Side-chain preferences of a minibinder against a putative adenylate kinase from Thermoprotei

The binder covers a surface of this putative adenylate kinase from Thermoprotei that is built from helices and neighbouring loops, where hydrophobic side chains lie among several acidic ones. The binder has 82 residues and meets this surface with its first two helices. All structures and outcomes described here are computed, and none has been measured in an assay.

Target sequence: MCRVIGISGTPGVGKTYVARRISEIINGLYIDLSKEVVDKKLYSSYDMERGSYVADPDKINDFIRELCEKNPDKIIVVDSHYPEIIDPSYIEKIFVLRANPEKIAERLCEREWPREKVIENIEAEILGVCLYNAVEEQDPFKICEIYEKDLEQAVEKILRILRGEDECRITYIDWISVLETSTPEEIYEKICVRRDISRQS

Starting binder sequence: SYRARIRRMLRALLKYISGEQLSAIIELVRAIYRFFSSGSVSEEEVLDAFDEIEEDEDLDDEQLEALRRFRRSFERLAEEAR

Computed backbone of the complex, before any changes:
């Protein structure tokens, strides 16, 4: 039997930290899906305009199935902003992490991501894209929205849900109202430019 | 409140929207909020923003229909606010 837990969320939300911690605690198999797509050529094409590969769901699901066959006693913990493309019969839960758009900006700028990529992900978190995609493509009862004070509390919440000690809920965290007072560009400037003025080139 | 209704309208639209269109959707939502919160954007300016998305974005039939449903919902909400 193939058992997959998706840790989803906009890039910069803290998915990798949470997914690795969960994998360690439950003795699961951690997978960075975006990295595997590139390394294992799990794509159908390359999008020149966006500079990224177009993931192939069939190849990804073949890869996941092979992992399950080789590791029958492991839960596969998938770190991805699009785990909902995985075969629903494999999905046990998808946890969608949410974060303040300013935190997204901060983390992506610390990783030195290009301005346009940072702004794109601020926009995605404001609109809640990862949550809506997960709900559209998977059984909503398997989708848990996670918004906690810090990443360790997010890990603890996820563990309680997995143990049946807490409810898996979708509360539809509202970041859209931020647009009443700020633009994604203004958020980027505030967090990434004004905070690091000495590094301007 | 109009915020809750805008969120529900947007939720229905986002099912059909790709990452390429997020910036345009952000600008549209921001115009809608400015119309309702302060009136600094007119109803006509919001409707022009809808038109620009239809003209400038490469929308398929489902995306276009979803956008038009969102527009009609905005028009109803704006009428109620008058």
């Amino acid at each position: 039997m193939c058992r997959v837990i998706g840790i989803s969320g906009t890039p910069g939300v803290g998915k990798t930290y949470v997914a690795r911690r969960i994998s360690e605690i439950i003795n699961g198999l951690y997978i960075d899906l975006s990295k595997e797509v590139v390394d294992k050529k799990l794509y159908s094409s390359y999008d020149m305009e966006r500079g990224s590969y177009v993931a192939d769901p069939d190849k990804i699901n073949d890869f996941i199935r092979e992992l399950c066959e080789k590791n029958p006693d492991k839960i596969i913990v998938v770190d991805s902003h699009y785990p909902e493309i995985i075969d629903p019969s494999y999905i046990e839960k998808i946890f969608v992490l949410r974060a303040n758009p300013e935190k997204i900006a901060e983390r992506l700028c610390e990783r030195e991501w290009p301005r346009e990529k940072v702004i794109e992900n601020i926009e995605a978190e404001i609109l809640g894209v990862c949550l809506y995609n997960a709900v559209e493509e998977q059984d909503p009862f398997k989708i848990c929205e996670i918004y906690e004070k810090d990443l360790e509390q997010a890990v603890e919440k996820i563990l309680r849900i997995l143990r049946g000690e807490d409810e898996c809920r979708i509360t539809y965290i509202d970041w859209i109202s931020v647009l009443e007072t700020s633009t994604p560009e203004e958020i980027y400037e505030k967090i990434c430019v004004r905070r690091d003025i000495s590094r301007q080139s | 409140s109009y915020r809750a209704r805008i969120r529900r309208m947007l939720r229905a639209l986002l099912k059909y929207i790709s990452g390429e269109q997020l910036s345009a959707i952000i600008e549209l939502v921001r115009a809608i909020y400015r119309f309702f919160s302060s009136g600094s954007v007119s109803e006509e300016e919001v409707l022009d923003a809808f038109d620009e998305i239809e003209e400038d974005e490469d929308l398929d039939d489902e995306q276009l229909e979803a956008l038009r449903r969102f527009r009609r919902s905005f028009e109803r909400l704006a009428e109620e606010a008058r």

Helix 1 of the starting binder runs past target Y132, Y172, D174 and I176, while helix 2 lies over target E123, L127, L179 and their neighbours. Each mutant is made from the working design, the best so far, and is ranked against it. Edited residues always belong to the binder.

The first mutant is R7→F/R11→K/E20→D. In helix 1, R7 forms a salt bridge with target D174 and R11 rests against target Y132 and Y172; in helix 2, E20 sits near the like charge of target D47. The mutant ranks worse and cannot be placed reliably on the target. Phenylalanine cannot pair with an aspartate, and lysine lacks arginine's flat face for aromatic rings, but either explanation is conjecture.

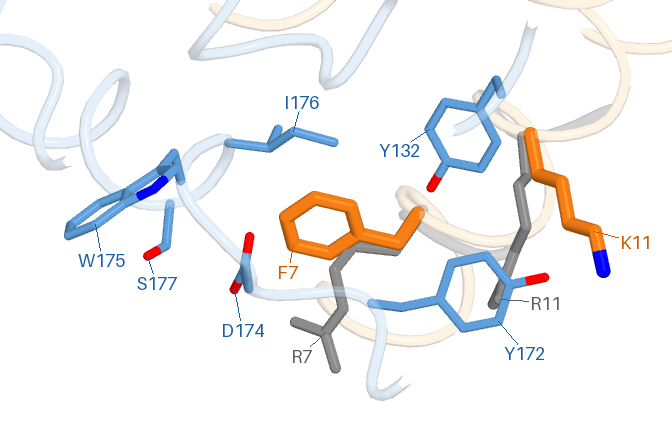
R7→F and R11→K laid onto the starting pose near target Y132, Y172, D174 and I176, with old side chains gray, new ones orange and target residues blue. Each close-up shows one of several predicted models, with close polar atoms joined by dashes; a bond that most other predictions lack is treated as absent in the text.

In L14→R/K15→Y/I26→L, the helix 1 edits replace L14, which touches target L127 and Y132, and K15, which touches target E136. I26 in helix 2 sits among target E123, I126, L127, L179 and P184. This combination ranks worse, with its position on the target uncertain. Placing arginine's charge in a hydrophobic contact is one plausible cost.

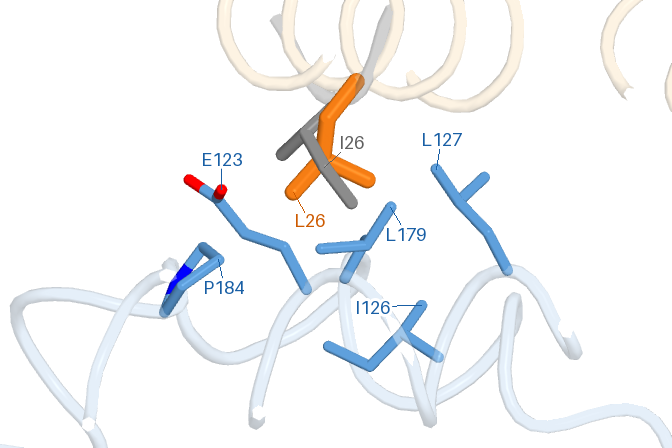
I26→L with target E123, I126, L127, L179 and P184.

R3→M/I25→Y alters a helix 1 arginine paired with target E180 and a helix 2 isoleucine lying against target L127. The ranking is far worse, and no dependable binding arrangement emerges. Methionine cannot make the salt bridge, and tyrosine may be too bulky for the isoleucine's place.

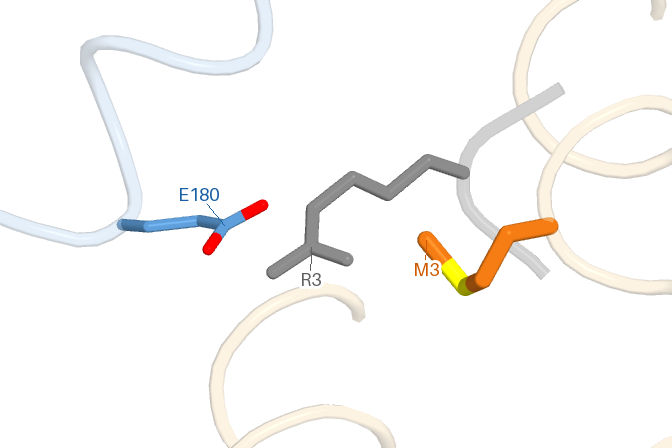
R3→M laid onto the starting pose beside target E180.

R7→K/R11→V/Y33→K changes the arginines facing target D174, Y132 and Y172, along with the helix 2 tyrosine covering target I176, S177 and E180. It ranks worse. The model leaves its placement unresolved, though valine and lysine would be expected to cover less hydrophobic surface than the residues they replace.

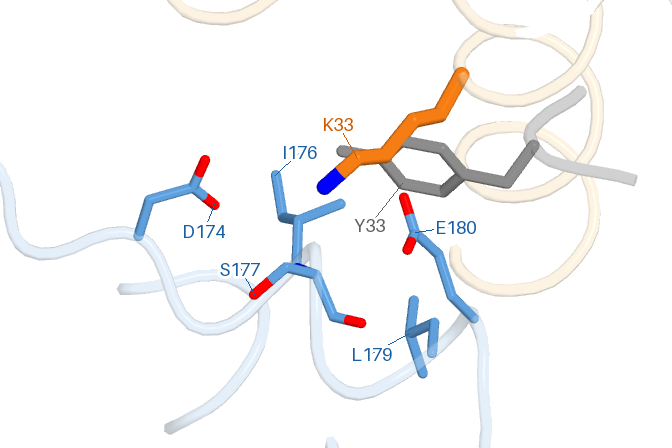
Y33→K with target D174, I176, S177, L179 and E180.

R11→F/I26→R edits the residue beside the two target tyrosines and the one seated against target L127 and L179. The result is a worse rank, again without a trustworthy model of the complex. A long, charged side chain probably suits the largely hydrophobic surroundings of position 26 poorly.

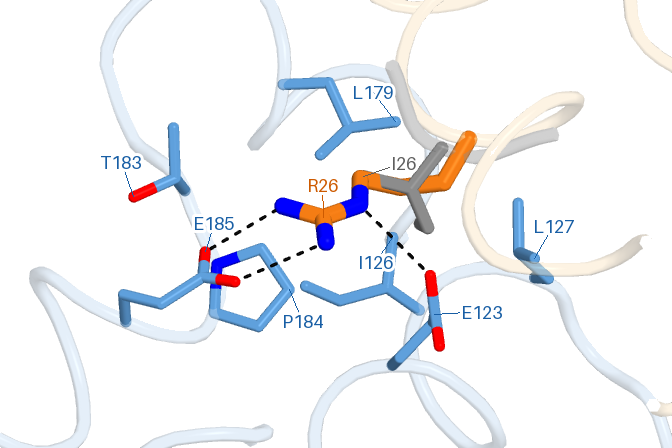
I26→R with target E123, I126, L127, L179, P184 and E185.

R7→Q/R34→L replaces the arginine paired with target D174 and a helix 2 arginine that has no consistent target contact. This mutant ranks far better and becomes the working design. Q7 hydrogen-bonds to target D174, L34 lies against target E180, and binder E27 is no longer close to the like charge of target E185. A neutral polar group evidently can serve at position 7, and the leucine may extend the interface, but their contributions cannot be separated.

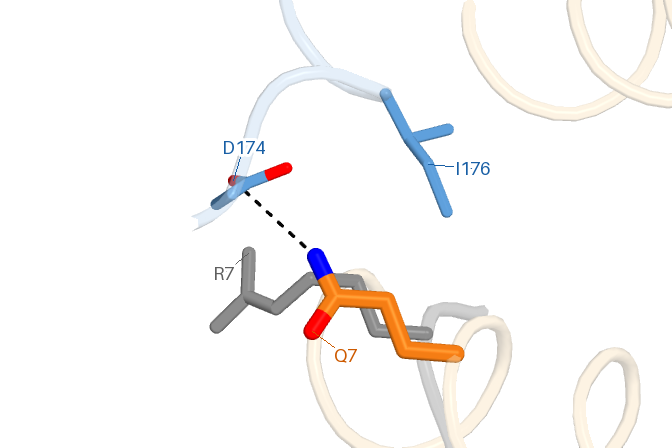
R7→Q with target D174 and I176.

In Q7→K/S23→R/V29→Y, the original residues hydrogen-bond to target D174 (Q7), hydrogen-bond to target E123 (S23) and touch target L179 (V29). The mutant ranks far worse. Yet K7 forms a salt bridge with target D174, R23 does so with target E116, E123 and E185, and Y29 reaches target I176 and E180. Binder R11 loses target Y172 and binder L14 loses target Y132, so the larger side chains may displace helix 1. Added salt bridges do not guarantee stronger predicted binding.

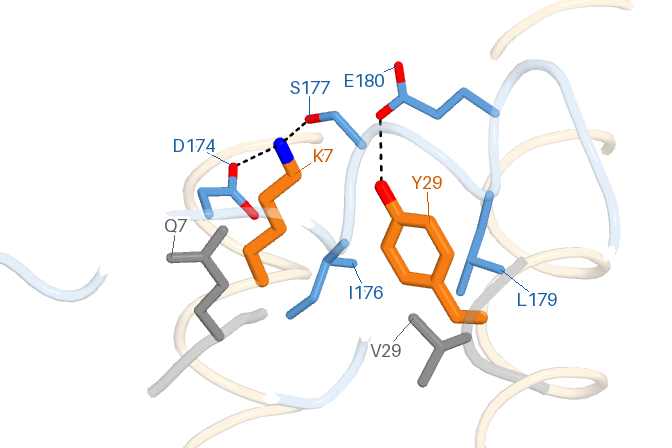
Q7→K and V29→Y with target D174, I176, S177, L179 and E180.

Q7→R/L13→V edits the glutamine bonded to target D174 and a helix 1 leucine without a regular target partner. It ranks worse. R7 regains its salt bridge and touches target I176, while V13 stays out of the interface. This suggests that glutamine fits position 7 better, although valine, a poorer helix former than leucine, could also contribute.

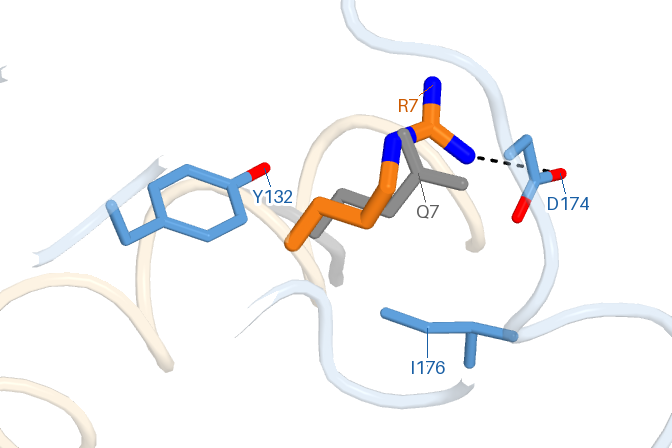
Q7→R with target Y132, D174 and I176.

S23→N/R30→V changes two hydrogen bonders in helix 2. S23 bonds to target E123, and R30 bonds to the backbone of target L179 while lying along L179 and T183. The mutant ranks far worse and has no well-defined placement. Valine's side chain cannot donate the hydrogen bond to the target backbone, a likely part of the loss.

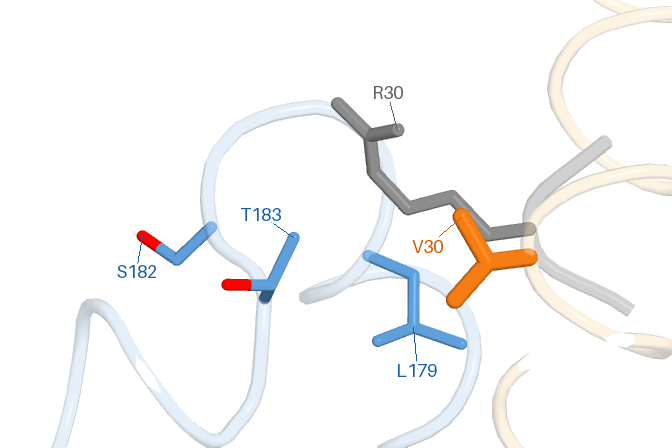
R30→V with target L179, S182 and T183.

L10→V/R11→H/R30→F involves the leucine on target I176, the arginine on target Y132 and Y172, and the arginine bonded to the target L179 backbone. A far worse ranking follows. V10 keeps its contact, and H11 trades target Y172 for hydrogen bonds to Y132 and the L127 backbone. F30 still covers target L179 and T183 but makes no hydrogen bond, hinting that covering them is not enough. The links from binder Q7 to target D174 and from binder K15 to target E136 also disappear.

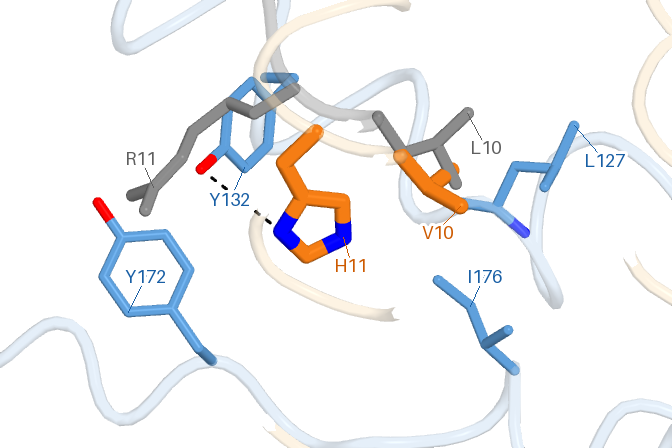
R11→H and L10→V with target L127, Y132, Y172 and I176.

R3→K/I26→V shortens both the partner of target E180 and the residue nestled against target L127 and L179. The pair ranks better, and both edits are carried forward. K3 keeps the salt bridge and adds a hydrogen bond to target S177, and binder Y2 now bonds to E180. V26 gives up target I126 but holds its other contacts. The extra polar bonds or an easier fit for valine could account for the gain.

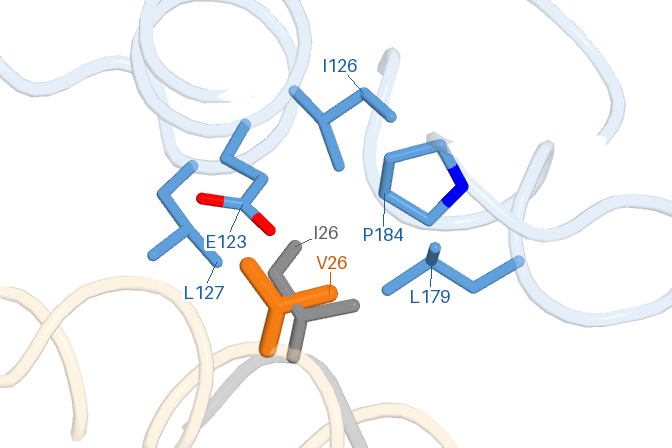
I26→V with target E123, I126, L127, L179 and P184.

Q7→R/R11→L replaces the residues that now contact target D174 and Y132, respectively. This ranks worse. R7 only grazes target Y132 and I176, L11 stays on Y132, and binder L14 leaves target L127. Helix 1 appears less well seated without the bond to D174.

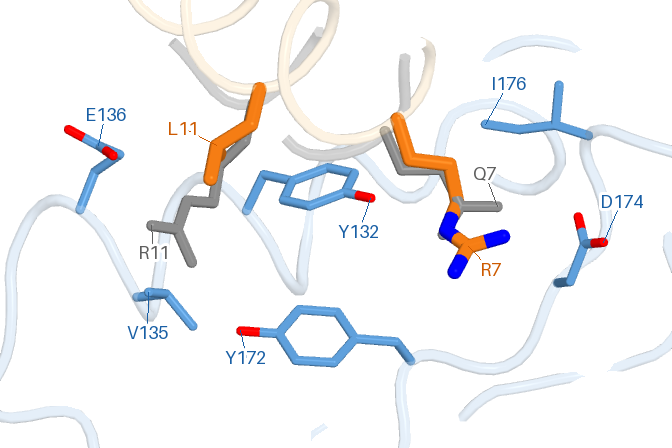
R11→L and Q7→R with target Y132, V135, E136, Y172, D174 and I176.

Q7→R/R30→E edits the hydrogen-bond partners of target D174 and the target L179 backbone. The mutant ranks far worse. R7 pairs with D174, but E30 retains only a contact with L179, and binder L34 loses target E180. Glutamate cannot donate to a backbone carbonyl and adds negative charge to an acidic region, which probably compounds any cost at position 7.

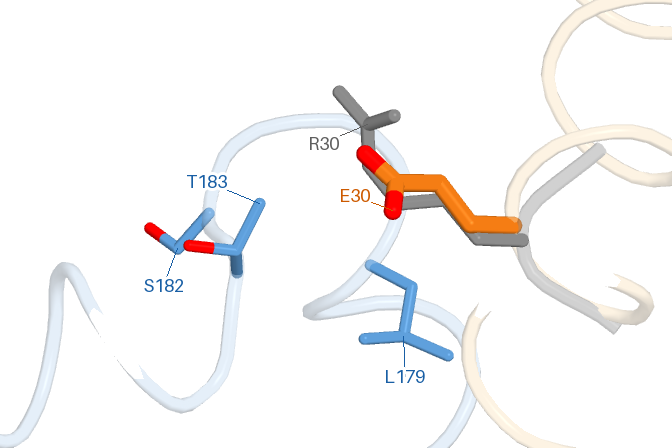
R30→E with target L179, S182 and T183.

V26→Y/R30→E changes neighbours on helix 2, the valine against target E123, L127, L179 and P184 and the arginine along target L179 and T183. Here too the rank is far worse. Y26 reaches target I126, but E30 again lacks the backbone bond, and binder Y2 and K3 lose their hydrogen bonds to target E180 and S177. The glutamate is a likely cause, and the bulky ring may also shift the binder.

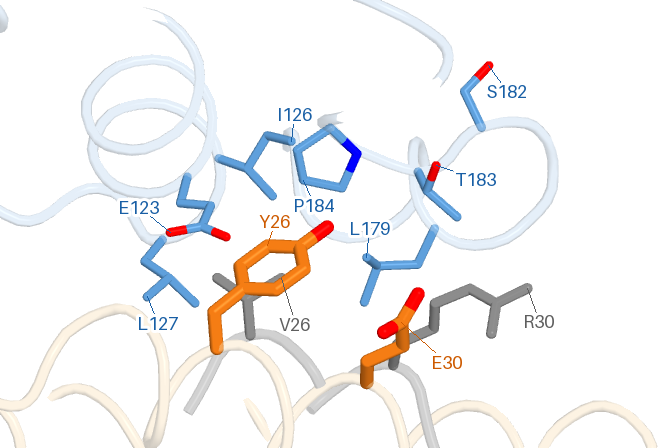
V26→Y and R30→E with target E123, I126, L127, L179, T183 and P184.

L14→V/Q21→L/Y33→M alters the leucine on target L127 and Y132, a helix 2 glutamine outside the interface, and the tyrosine over target I176, S177 and E180. It ranks better, and all three edits enter the working design. V14 touches target V129 and Y132, M33 keeps I176 and E180, and L21 makes no lasting contact. Binder I6 gains target I176, while binder Q7 moves from target D174 to the backbone of Y172 and I173. Smaller side chains may let helix 1 settle closer, though no edit is tested alone.

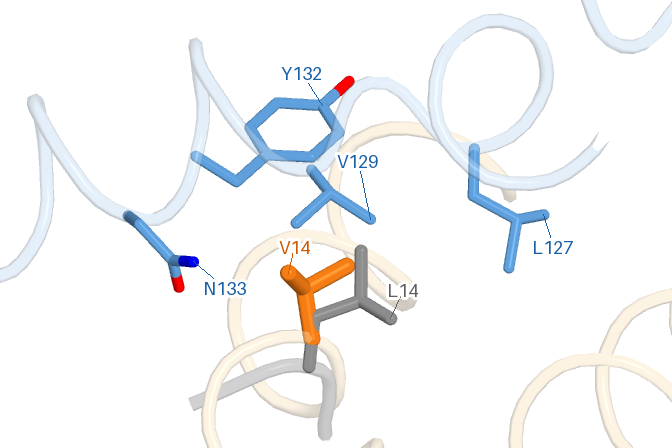
L14→V with target L127, V129, Y132 and N133.

Q7→R/R11→W/M33→Y replaces the glutamine bonded to that target backbone, the methionine on target I176 and E180, and R11, which now lies against target Y132 and V135 and pairs with E136. The outcome is far worse. R7 returns to target D174, W11 spreads over target L131, Y132, V135 and Y172, and Y33 regains target S177. However, the backbone bonds and the E136 salt bridge are gone, binder I6 leaves target I176, and binder L10 and I25 leave target L127. The added bulk may hold the helices away from the surface.

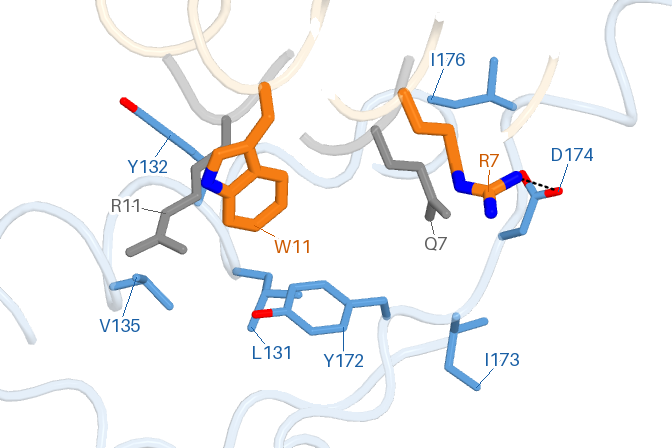
R11→W and Q7→R with target L131, Y132, V135, Y172, D174 and I176.

K3→R/R30→H edits the lysine bonded to target S177 and E180 and the arginine bonded to the target L179 backbone. The rank is essentially unchanged, and the working design is kept. R3 retains the salt bridge without the S177 bond, and binder K15 takes over target E136 from R11. H30 preserves both the backbone hydrogen bond and the contacts with L179 and T183. Unlike valine, phenylalanine and glutamate, histidine can donate that bond, which plausibly explains its tolerance.

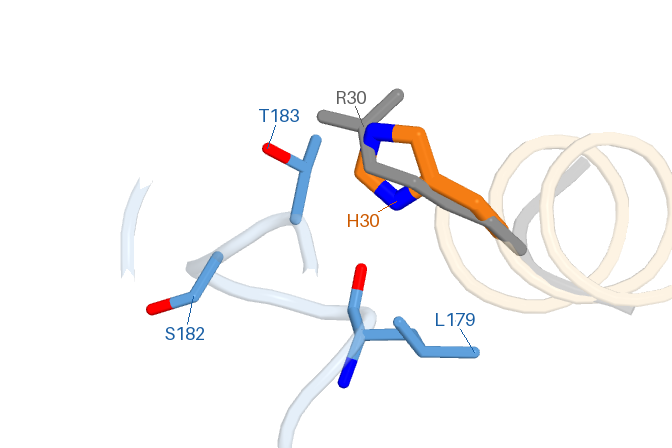
R30→H with target L179, S182 and T183.

The best design overall carries R3→K/R7→Q/L14→V/Q21→L/I26→V/Y33→M/R34→L. It ranks far better than the starting binder, and its interface is predicted with confidence.

Final binder sequence: SYKARIQRMLRALVKYISGELLSAIVELVRAIMLFFSSGSVSEEEVLDAFDEIEEDEDLDDEQLEALRRFRRSFERLAEEAR

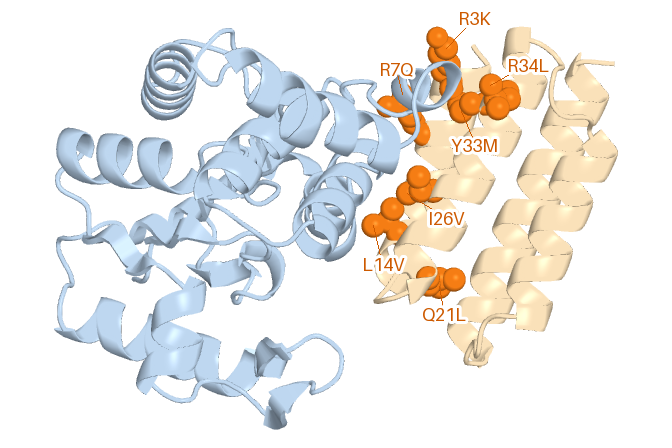
The final complex, with the target pale blue, the binder pale orange and side chains that differ from the start as orange spheres.

The predictions favor a binder that covers the target's hydrophobic patch with modest aliphatic side chains, although every preference is inferred from combined edits. Binder L10, L22, I25, V26 and V29 gather around target L127, V14 meets target V129 and Y132, and I6, V29 and M33 cover target I176, with L34 against E180. Around this core, the favored residues are lysine or arginine at position 3 for target E180, glutamine at 7 for the target backbone at Y172 and I173, arginine at 11 for target Y132 and E136, and serine at 23 for target E123. Position 30 appears to need a hydrogen-bond donor, arginine or histidine, for the backbone of target L179. The predictions weigh against losing that donor, against bulky or charged residues at positions 14, 25, 26 and 29, and against placing a positive charge at position 7 merely because target D174 is near.